Student: The target is the bacterial plasmid maintenance system killer protein: MIKNIVGKITKDIAGKGTSKKFPKKLNDRAIFILMALSDVNDFKDLKKICEPPSLKIHKLKGSMKDYWSITIQKPWCIIFKYHRGDFIDVEIGDYHD

The starting antibody Fv, numbered sequentially along each chain, is: VH: QVQLLESGAELARPGASVKLSCKASGYTFTDHIMQWVRQRPGQGLEWIGAILPSDGATRYSQKFKGKATLTADTSSSTASMQLSSLASEDSAVYYCARVYGEDSYWGQGTSVTVSS VL: DIQMTQSPSSLSASLGGKVTITCKANQDLDGYLAWYQHKPGKGPRLLIYYADELASGISSRFSGSGSGRDYSFSISNLEPEDAATYYCLQAEIGRLTFGGGTKLEIK

Modelled complex:
């Protein structure tokens, strides 16, 4: 379950379905990944739902080591923390390697 | 101009299956979620599920798991819904829609009648 | 998980009058709520999105307001073509949850 979303891009996509700071071509893919996060209780199920890109989910390093990332299309990702079936601080962003 | 053209009315017996289609035009079919919604006579609108045509990923309302199966054919820009094990309560008008935020494009509706 | 209670289920009003319809959610929606008009034989028509934003080409006789769990929709200066069923719709993260609908008759 998504506990909260953060950031203007994420809030605009979730509420309006579009954001001026996000490629319009990727809107619905981002929305669909957010839908998958809202519906799953188990991290294993998330990987199945994100086929064929299910293997693009990975844990971040360093100062963001508590975060996971799902790639929408580079450089765009959805990041979040995961705790007991809940997705916390879910955010769409442009994260560079 | 965005258009969603649904297939014609269906008459079916209890226990049968039907497949409804929705042909999209006026936009890039693979870029947008397709939603399915129904309305039973005298009832409100019910969400059935959604498909992302680019990779075929689907989500269903809990009520419609096992009842509805969503597919998409990108070569013909056509979304489809198969309804299985039809019962009288499945008699309804079924809509395909591209709906989220300020986007609002709906098919004209397909009537499904289940009678013995 | 989201459930929405729409009130009233039906109402009748006179030409030139005003009506107000409410939608109450079991969770905070953060304004992610739309209002639709639905007439027999046609697909639903978007009137209001994001609680109070008027959709393109829609008359300013339609309005929306609210926040949190409580939302309202109003039609002023009623016209004969306003006879329809009206729905609140929550599109949380791509899922659609409809209110029960309000059937409006114009006398």
């Amino acid at each position: 379950m998504i506990k909260n979303i953060v950031g203007k891009i994420t809030k605009d996509i979730a509420g309006k379905g579009t954001s001026k700071k996000f490629p319009k071509k990727l809107n619905d893919r981002a929305i669909f990944i957010l839908m998958a996060l809202s519906d799953v209780n188990d991290f294993k199920d998330l990987k199945k739902i994100c086929e064929p890109p299910s293997l693009k989910i990975h844990k971040l390093k360093g100062s963001m080591k508590d975060y996971w990332s799902i790639t929408i299309q580079k450089p765009w990702c959805i990041i979040f923390k995961y705790h007991r079936g809940d997705f916390i601080d879910v955010e769409i962003g442009d994260y560079h390697d | 101009q965005v258009q969603l053209l649904e297939s014609g009315a269906e008459l079916a017996r209890p226990g049968a299956s039907v497949k409804l289609s929705c042909k999209a035009s006026g936009y890039t079919f693979t870029d947008h979620i397709m939603q399915w919604v129904r309305q039973r006579p005298g009832q409100g609108l019910e969400w059935i599920g959604a498909i992302l045509p680019s990779d075929g990923a689907t989500r269903y309302s809990q009520k419609f798991k096992g009842k509805a199966t969503l597919t998409a054919d990108t070569s013909s820009s056509t979304a489809s819904m198969q309804l299985s094990s039809l019962a009288s309560e499945d008699s309804a008008v079924y809509y395909c829609a591209r709906v989220y935020g300020e986007d609002s494009y709906w098919g004209q509706g397909t009537s499904v009648t289940v009678s013995s | 998980d989201i459930q929405m209670t729409q009130s009233p289920s039906s109402l009748s009003a006179s030409l030139g009058g005003k009506v107000t319809i409410t939608c109450k959610a079991n969770q905070d929606l953060d304004g992610y709520l739309a209002w639709y008009q639905h007439k027999p034989g046609k697909g639903p028509r978007l009137l209001i999105y994001y609680a109070d934003e008027l959709a393109s080409g829609i008359s300013s006789r339609f309005s929306g307001s609210g926040s949190g769990r409580d939302y309202s929709f109003s039609i002023s200066n009623l016209e004969p073509e306003d006879a329809a069923t009206y729905y609140c719709l929550q599109a949380e993260i791509g899922r659609l949850t409809f209110g029960g609908g309000t059937k409006l008759e114009i006398k």

Tutor: None of these binders has been made or tested, so all structures and binding effects are predictions.

Student: The first mutant changes light arginine 95, which touches target Met35 and forms a salt bridge with target Asp39, to proline. True or false: predicted binding changes very little.

Tutor: False; it deteriorates sharply, and no reliable bound structure emerges. Proline removes the positive charge and constrains the loop's backbone, either of which could be responsible.

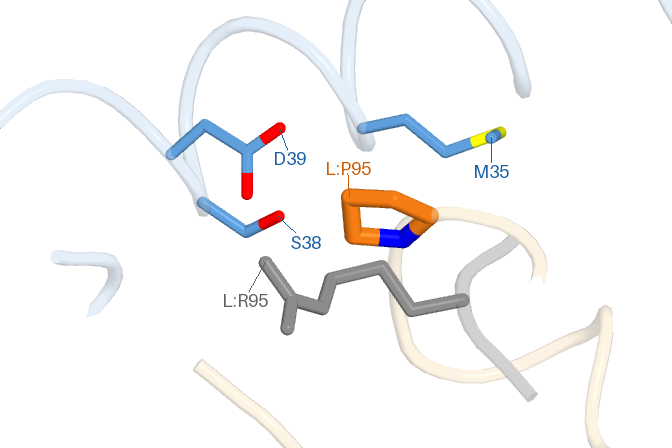
Light arginine 95 (gray) to proline (orange), with target Met35, Ser38 and Asp39 in blue. Throughout, dashed lines are the polar contacts of just the one model drawn; the text follows the consensus of the predictions, so the two can differ.

Student: Heavy isoleucine 33 goes to leucine and heavy alanine 57 to isoleucine. Both originals touch target Phe32, and the former also meets target Asp28 and Ile31. Say whether this raises predicted binding.

Tutor: It doesn't; it lowers it. Heavy Leu33 keeps a backbone hydrogen bond to target Asp28 but packs only against target Ile31, while heavy Ile57 still meets target Phe32. Contacts with target Ala14 and Ile49 disappear. Looser packing may explain it, though neither substitution is isolated.

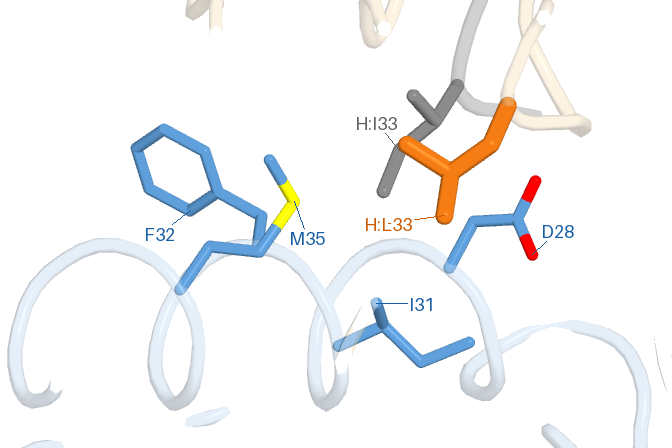
Heavy isoleucine 33 to leucine, with target Asp28, Ile31 and Phe32.

Student: Take heavy alanine 57, beside target Phe32, to serine, plus light tyrosine 32 to serine. That tyrosine hydrogen-bonds to target Lys11's backbone and covers target Ala14 and Gly15. Is the pair likely to strengthen binding?

Tutor: No, binding is predicted to be far weaker, and the complex cannot be placed with confidence. Losing the ring's surface may contribute, as may the added polarity beside target Phe32.

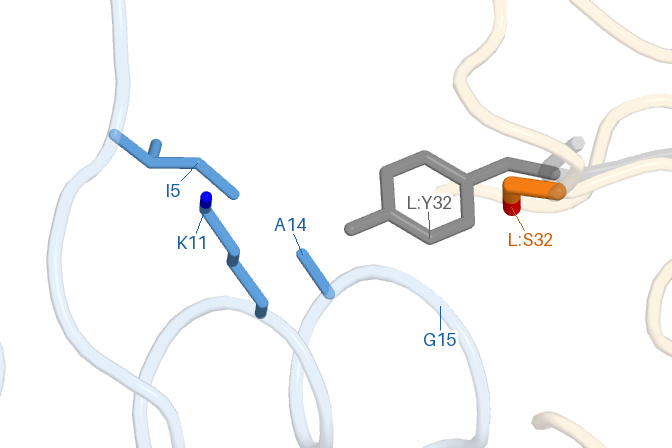
Light tyrosine 32 to serine, overlaid on the earlier pose, with target Lys11, Ala14 and Gly15.

Student: Heavy leucine 52 rests against target Asp28, Arg29 and Phe32. True or false: changing it to valine makes little difference.

Tutor: False; predicted binding falls steeply, leaving no trustworthy arrangement to inspect. Valine is shorter and branches nearer the backbone, so it probably cannot fill the same space.

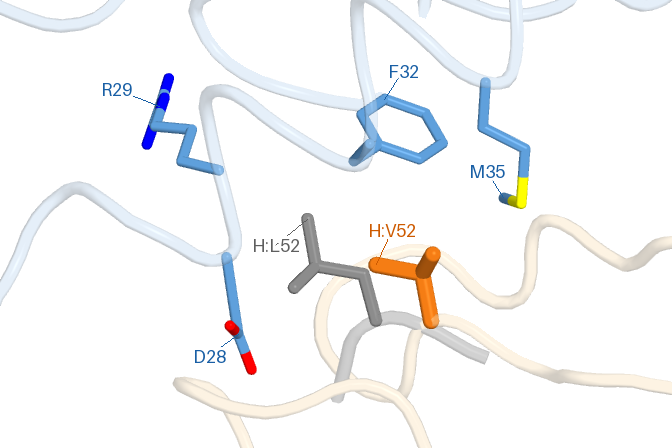
Heavy leucine 52 to valine, with target Asp28, Arg29 and Phe32.

Student: Heavy isoleucine 33, against target Asp28, Ile31 and Phe32, goes to methionine. Heavy aspartate 55, salt-bridged to target Arg29, goes to asparagine. Does that raise binding?

Tutor: It doesn't; computed binding drops greatly, and the new contacts are uncertain. A more flexible side chain and a lost charge are both plausible costs.

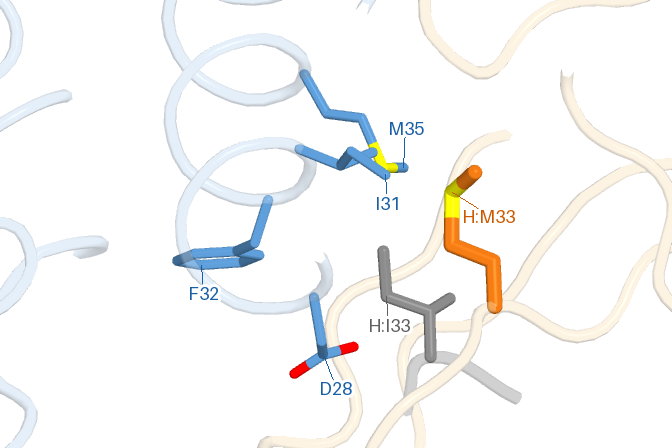
Heavy isoleucine 33 to methionine, with target Asp28, Ile31 and Phe32.

Student: Heavy tyrosine 100 touches target Ala14, Gly17 and Ile31, hydrogen-bonding to that alanine's backbone. Is changing it to leucine likely to strengthen binding?

Tutor: Yes, predicted binding improves, making this the incumbent, the design that substitutions now build on. Heavy Leu100 touches only target Ile31, but backbone hydrogen bonds appear between heavy Gly101 and target Lys16, and between light Ile93 and target Ala14. The smaller side chain may let the loops settle closer.

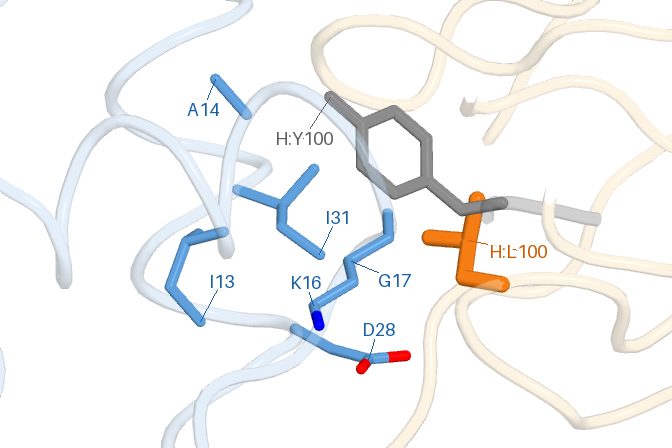
Heavy tyrosine 100 to leucine, with target Ala14, Lys16, Gly17 and Ile31.

Student: Light tyrosine 50 lies against target Lys16. True or false: changing it to arginine leaves binding near the incumbent's.

Tutor: False; modelled binding deteriorates severely. The arginine only grazes that lysine, and both newly gained backbone bonds vanish. Repulsion between positive charges is a likely cause.

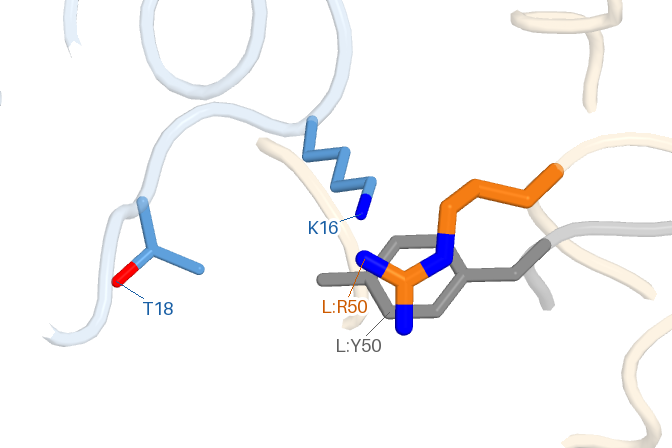
Light tyrosine 50 to arginine, with target Lys16 and Thr18.

Student: Light tyrosine 32, now hydrogen-bonded to target Asp12 and touching target Gly15 and Lys16, goes to aspartate. Light isoleucine 93, against target Ala14 and Leu34, goes to leucine. Say whether binding rises.

Tutor: It doesn't; it is predicted to fall. Light Asp32 touches only target Gly15. Light Leu93 keeps its neighbours, but the backbone-to-backbone bonds to target Ala14 and Lys16 are lost, perhaps outweighing a new hydrogen bond from light Tyr50.

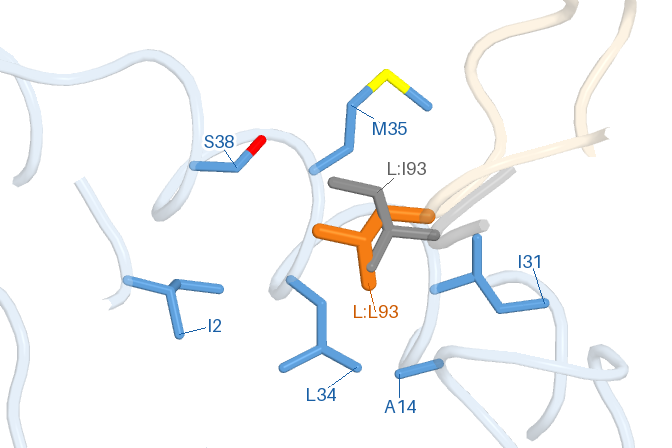
Light isoleucine 93 to leucine, with target Ala14 and Leu34.

Student: Suppose light tyrosine 32 to aspartate comes instead with heavy alanine 57, next to target Phe32, to serine. Is stronger binding likely?

Tutor: No, weaker binding is expected. Light Asp32 touches target Gly15 and Lys16 without a salt bridge, and the bond to target Asp12 is gone. Heavy Ser57 still meets target Phe32, but heavy Leu100 leaves target Ile31. Those losses apparently go uncompensated.

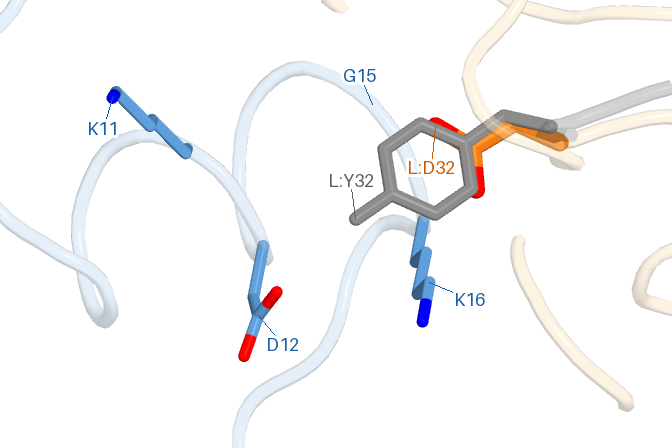
Light tyrosine 32 to aspartate, with target Asp12, Gly15 and Lys16.

Student: Light aspartate 30, salt-bridged to target Lys11, goes to proline, and the same light tyrosine 32 to isoleucine. True or false: binding hardly changes.

Tutor: False; predicted binding declines. Light Pro30 makes no lasting contact, light Ile32 merely brushes target Gly15, and light Ile93 loses its backbone bond. Giving up these polar interactions probably hurts.

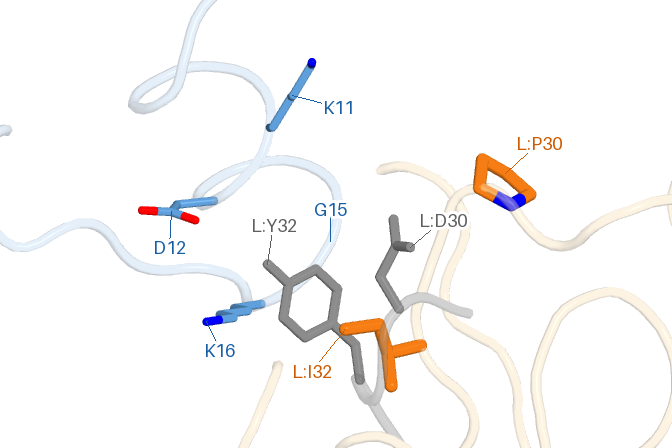
Light aspartate 30 to proline and light tyrosine 32 to isoleucine, with target Lys11, Asp12 and Gly15.

Student: Heavy threonine 58, scarcely touching target Phe32, goes to alanine, and light tyrosine 32, by target Asp12, Gly15 and Lys16, again to aspartate. Say whether this raises binding.

Tutor: It does in the prediction, and both substitutions join the incumbent. Light Asp32 now forms a salt bridge with target Lys16, whose backbone bonds to light Tyr50. Light Arg95 gains a hydrogen bond to target Ser38. The charge pairing probably helps, but this aspartate also appears in two losing mutants, so context matters. Heavy Ala58 stays marginal, and its contacts don't explain its role.

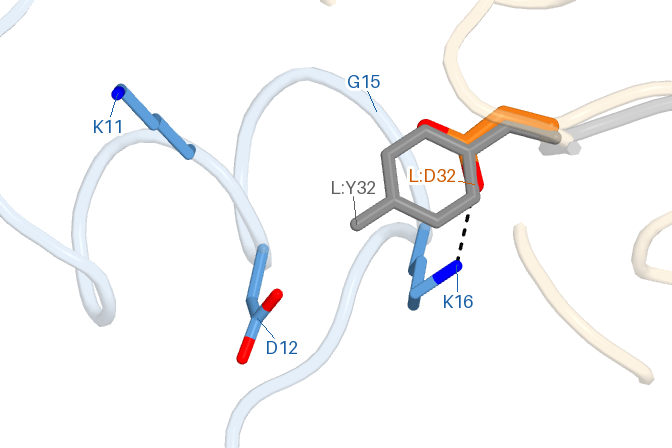
Light tyrosine 32 to aspartate, with target Lys11, Asp12, Gly15 and Lys16.

Student: Light glycine 31 has no consistent target contact. Is changing it to aspartate likely to strengthen binding?

Tutor: No, computed binding weakens. The new aspartate finds no partner. Light Asp30 gains a salt bridge to target Lys11, but light Asp32 loses its own to target Lys16, suggesting an unfavorable loop shift.

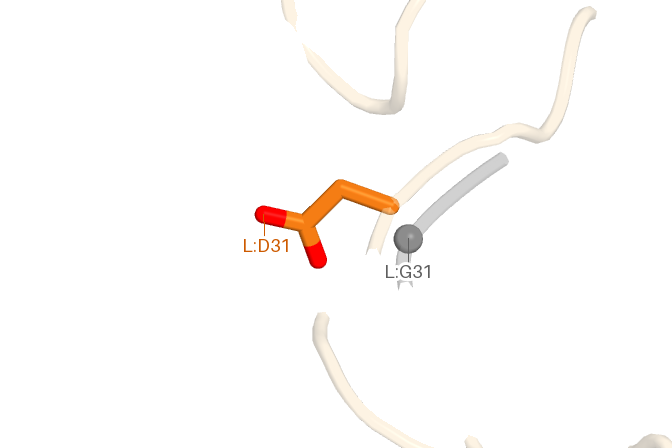
Light glycine 31 to aspartate, with no target residue near enough to show.

Student: Heavy glycine 56, without a stable contact, goes to isoleucine, as does light glutamate 92, which touches target Ala14. True or false: binding changes very little.

Tutor: False; predicted binding improves, and the incumbent takes both. Heavy Ile56 reaches target Phe32 and Leu55, heavy Asp55 hydrogen-bonds to target Ser54, and light Ile92 only skims target Ala14 and Gly15. Burying more hydrophobic surface is a plausible reason, though the two substitutions cannot be separated.

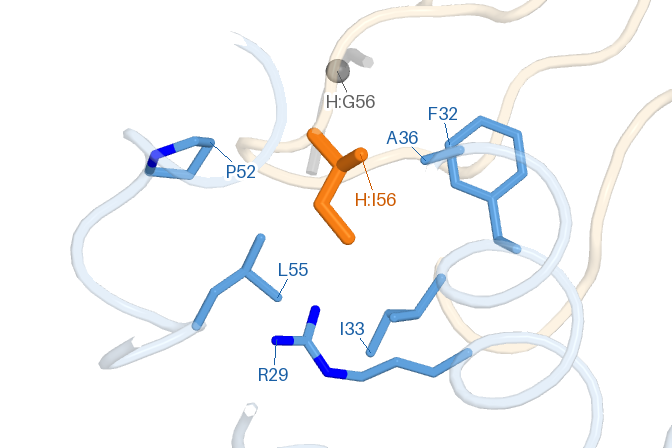
Heavy glycine 56 to isoleucine, the earlier binder overlaid on the new pose, with target Phe32 and Leu55.

Student: Heavy isoleucine 56, on target Phe32 and Leu55, goes to threonine. Light arginine 95, engaging target Met35, Ser38 and Asp39, goes to tyrosine. Does this raise binding?

Tutor: It doesn't; modelled binding is far weaker. Light Tyr95 hydrogen-bonds to all three of the arginine's partners but cannot form the salt bridge, and heavy Thr56 loses hold of the target. The added hydrogen bonds seemingly cannot replace the lost charge and packing.

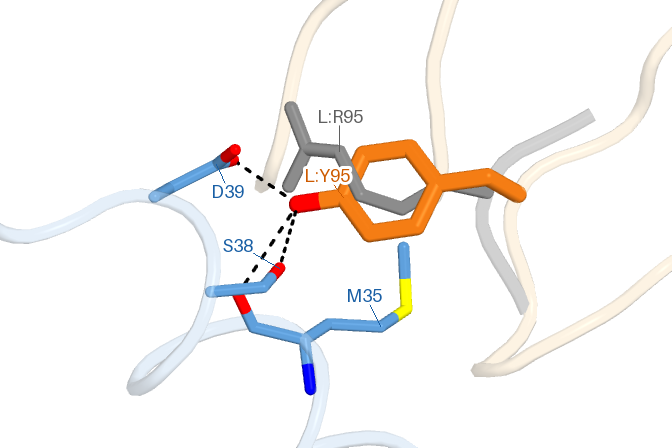
Light arginine 95 to tyrosine, with target Met35, Ser38 and Asp39.

Student: Light tyrosine 50 lies along target Lys16 and hydrogen-bonds to its backbone. Is changing it to phenylalanine likely to strengthen binding?

Tutor: No, it is predicted to be about neutral, so the incumbent stays. Phenylalanine keeps the packing without the hydrogen bond, suggesting that the ring matters more than the hydroxyl.

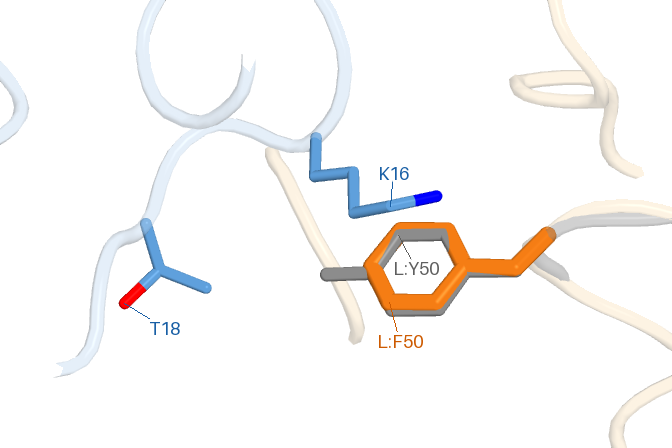
Light tyrosine 50 to phenylalanine, with target Lys16 and Thr18.

Student: Which design is best overall?

Tutor: The one carrying heavy Ile56, Ala58 and Leu100 with light Asp32 and Ile92, predicted to bind far better than the start: VH: QVQLLESGAELARPGASVKLSCKASGYTFTDHIMQWVRQRPGQGLEWIGAILPSDIAARYSQKFKGKATLTADTSSSTASMQLSSLASEDSAVYYCARVLGEDSYWGQGTSVTVSS VL: DIQMTQSPSSLSASLGGKVTITCKANQDLDGDLAWYQHKPGKGPRLLIYYADELASGISSRFSGSGSGRDYSFSISNLEPEDAATYYCLQAIIGRLTFGGGTKLEIK

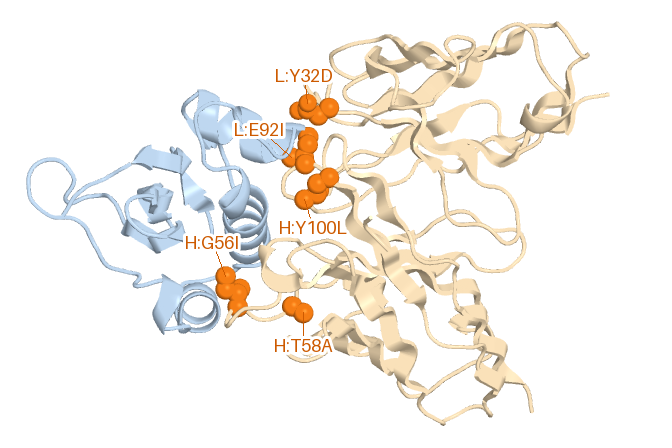
The final complex, with target pale blue, binder pale orange and substituted side chains as orange spheres.

Student: What does this target want from a binder?

Tutor: The predictions favor well-fitted hydrophobic side chains around target Ile31 and Phe32: heavy Ile33, Leu52, Ile56 and Leu100. Complementary charges flank them, with heavy Arg59 and light Arg95 at target Asp39, and light Asp32, favored only alongside heavy Ala58, at target Lys16. They also favor an aromatic ring at light 50, and light Ile93 against target Ala14 and Leu34 with its backbone bond intact.

They disfavor valine at heavy 52, arginine facing target Lys16, proline at light 95 and aspartate at light 31. Replacing heavy Ile33, heavy Ala57, heavy Ile56 or light Ile93 also looks risky, though that evidence comes only from paired substitutions.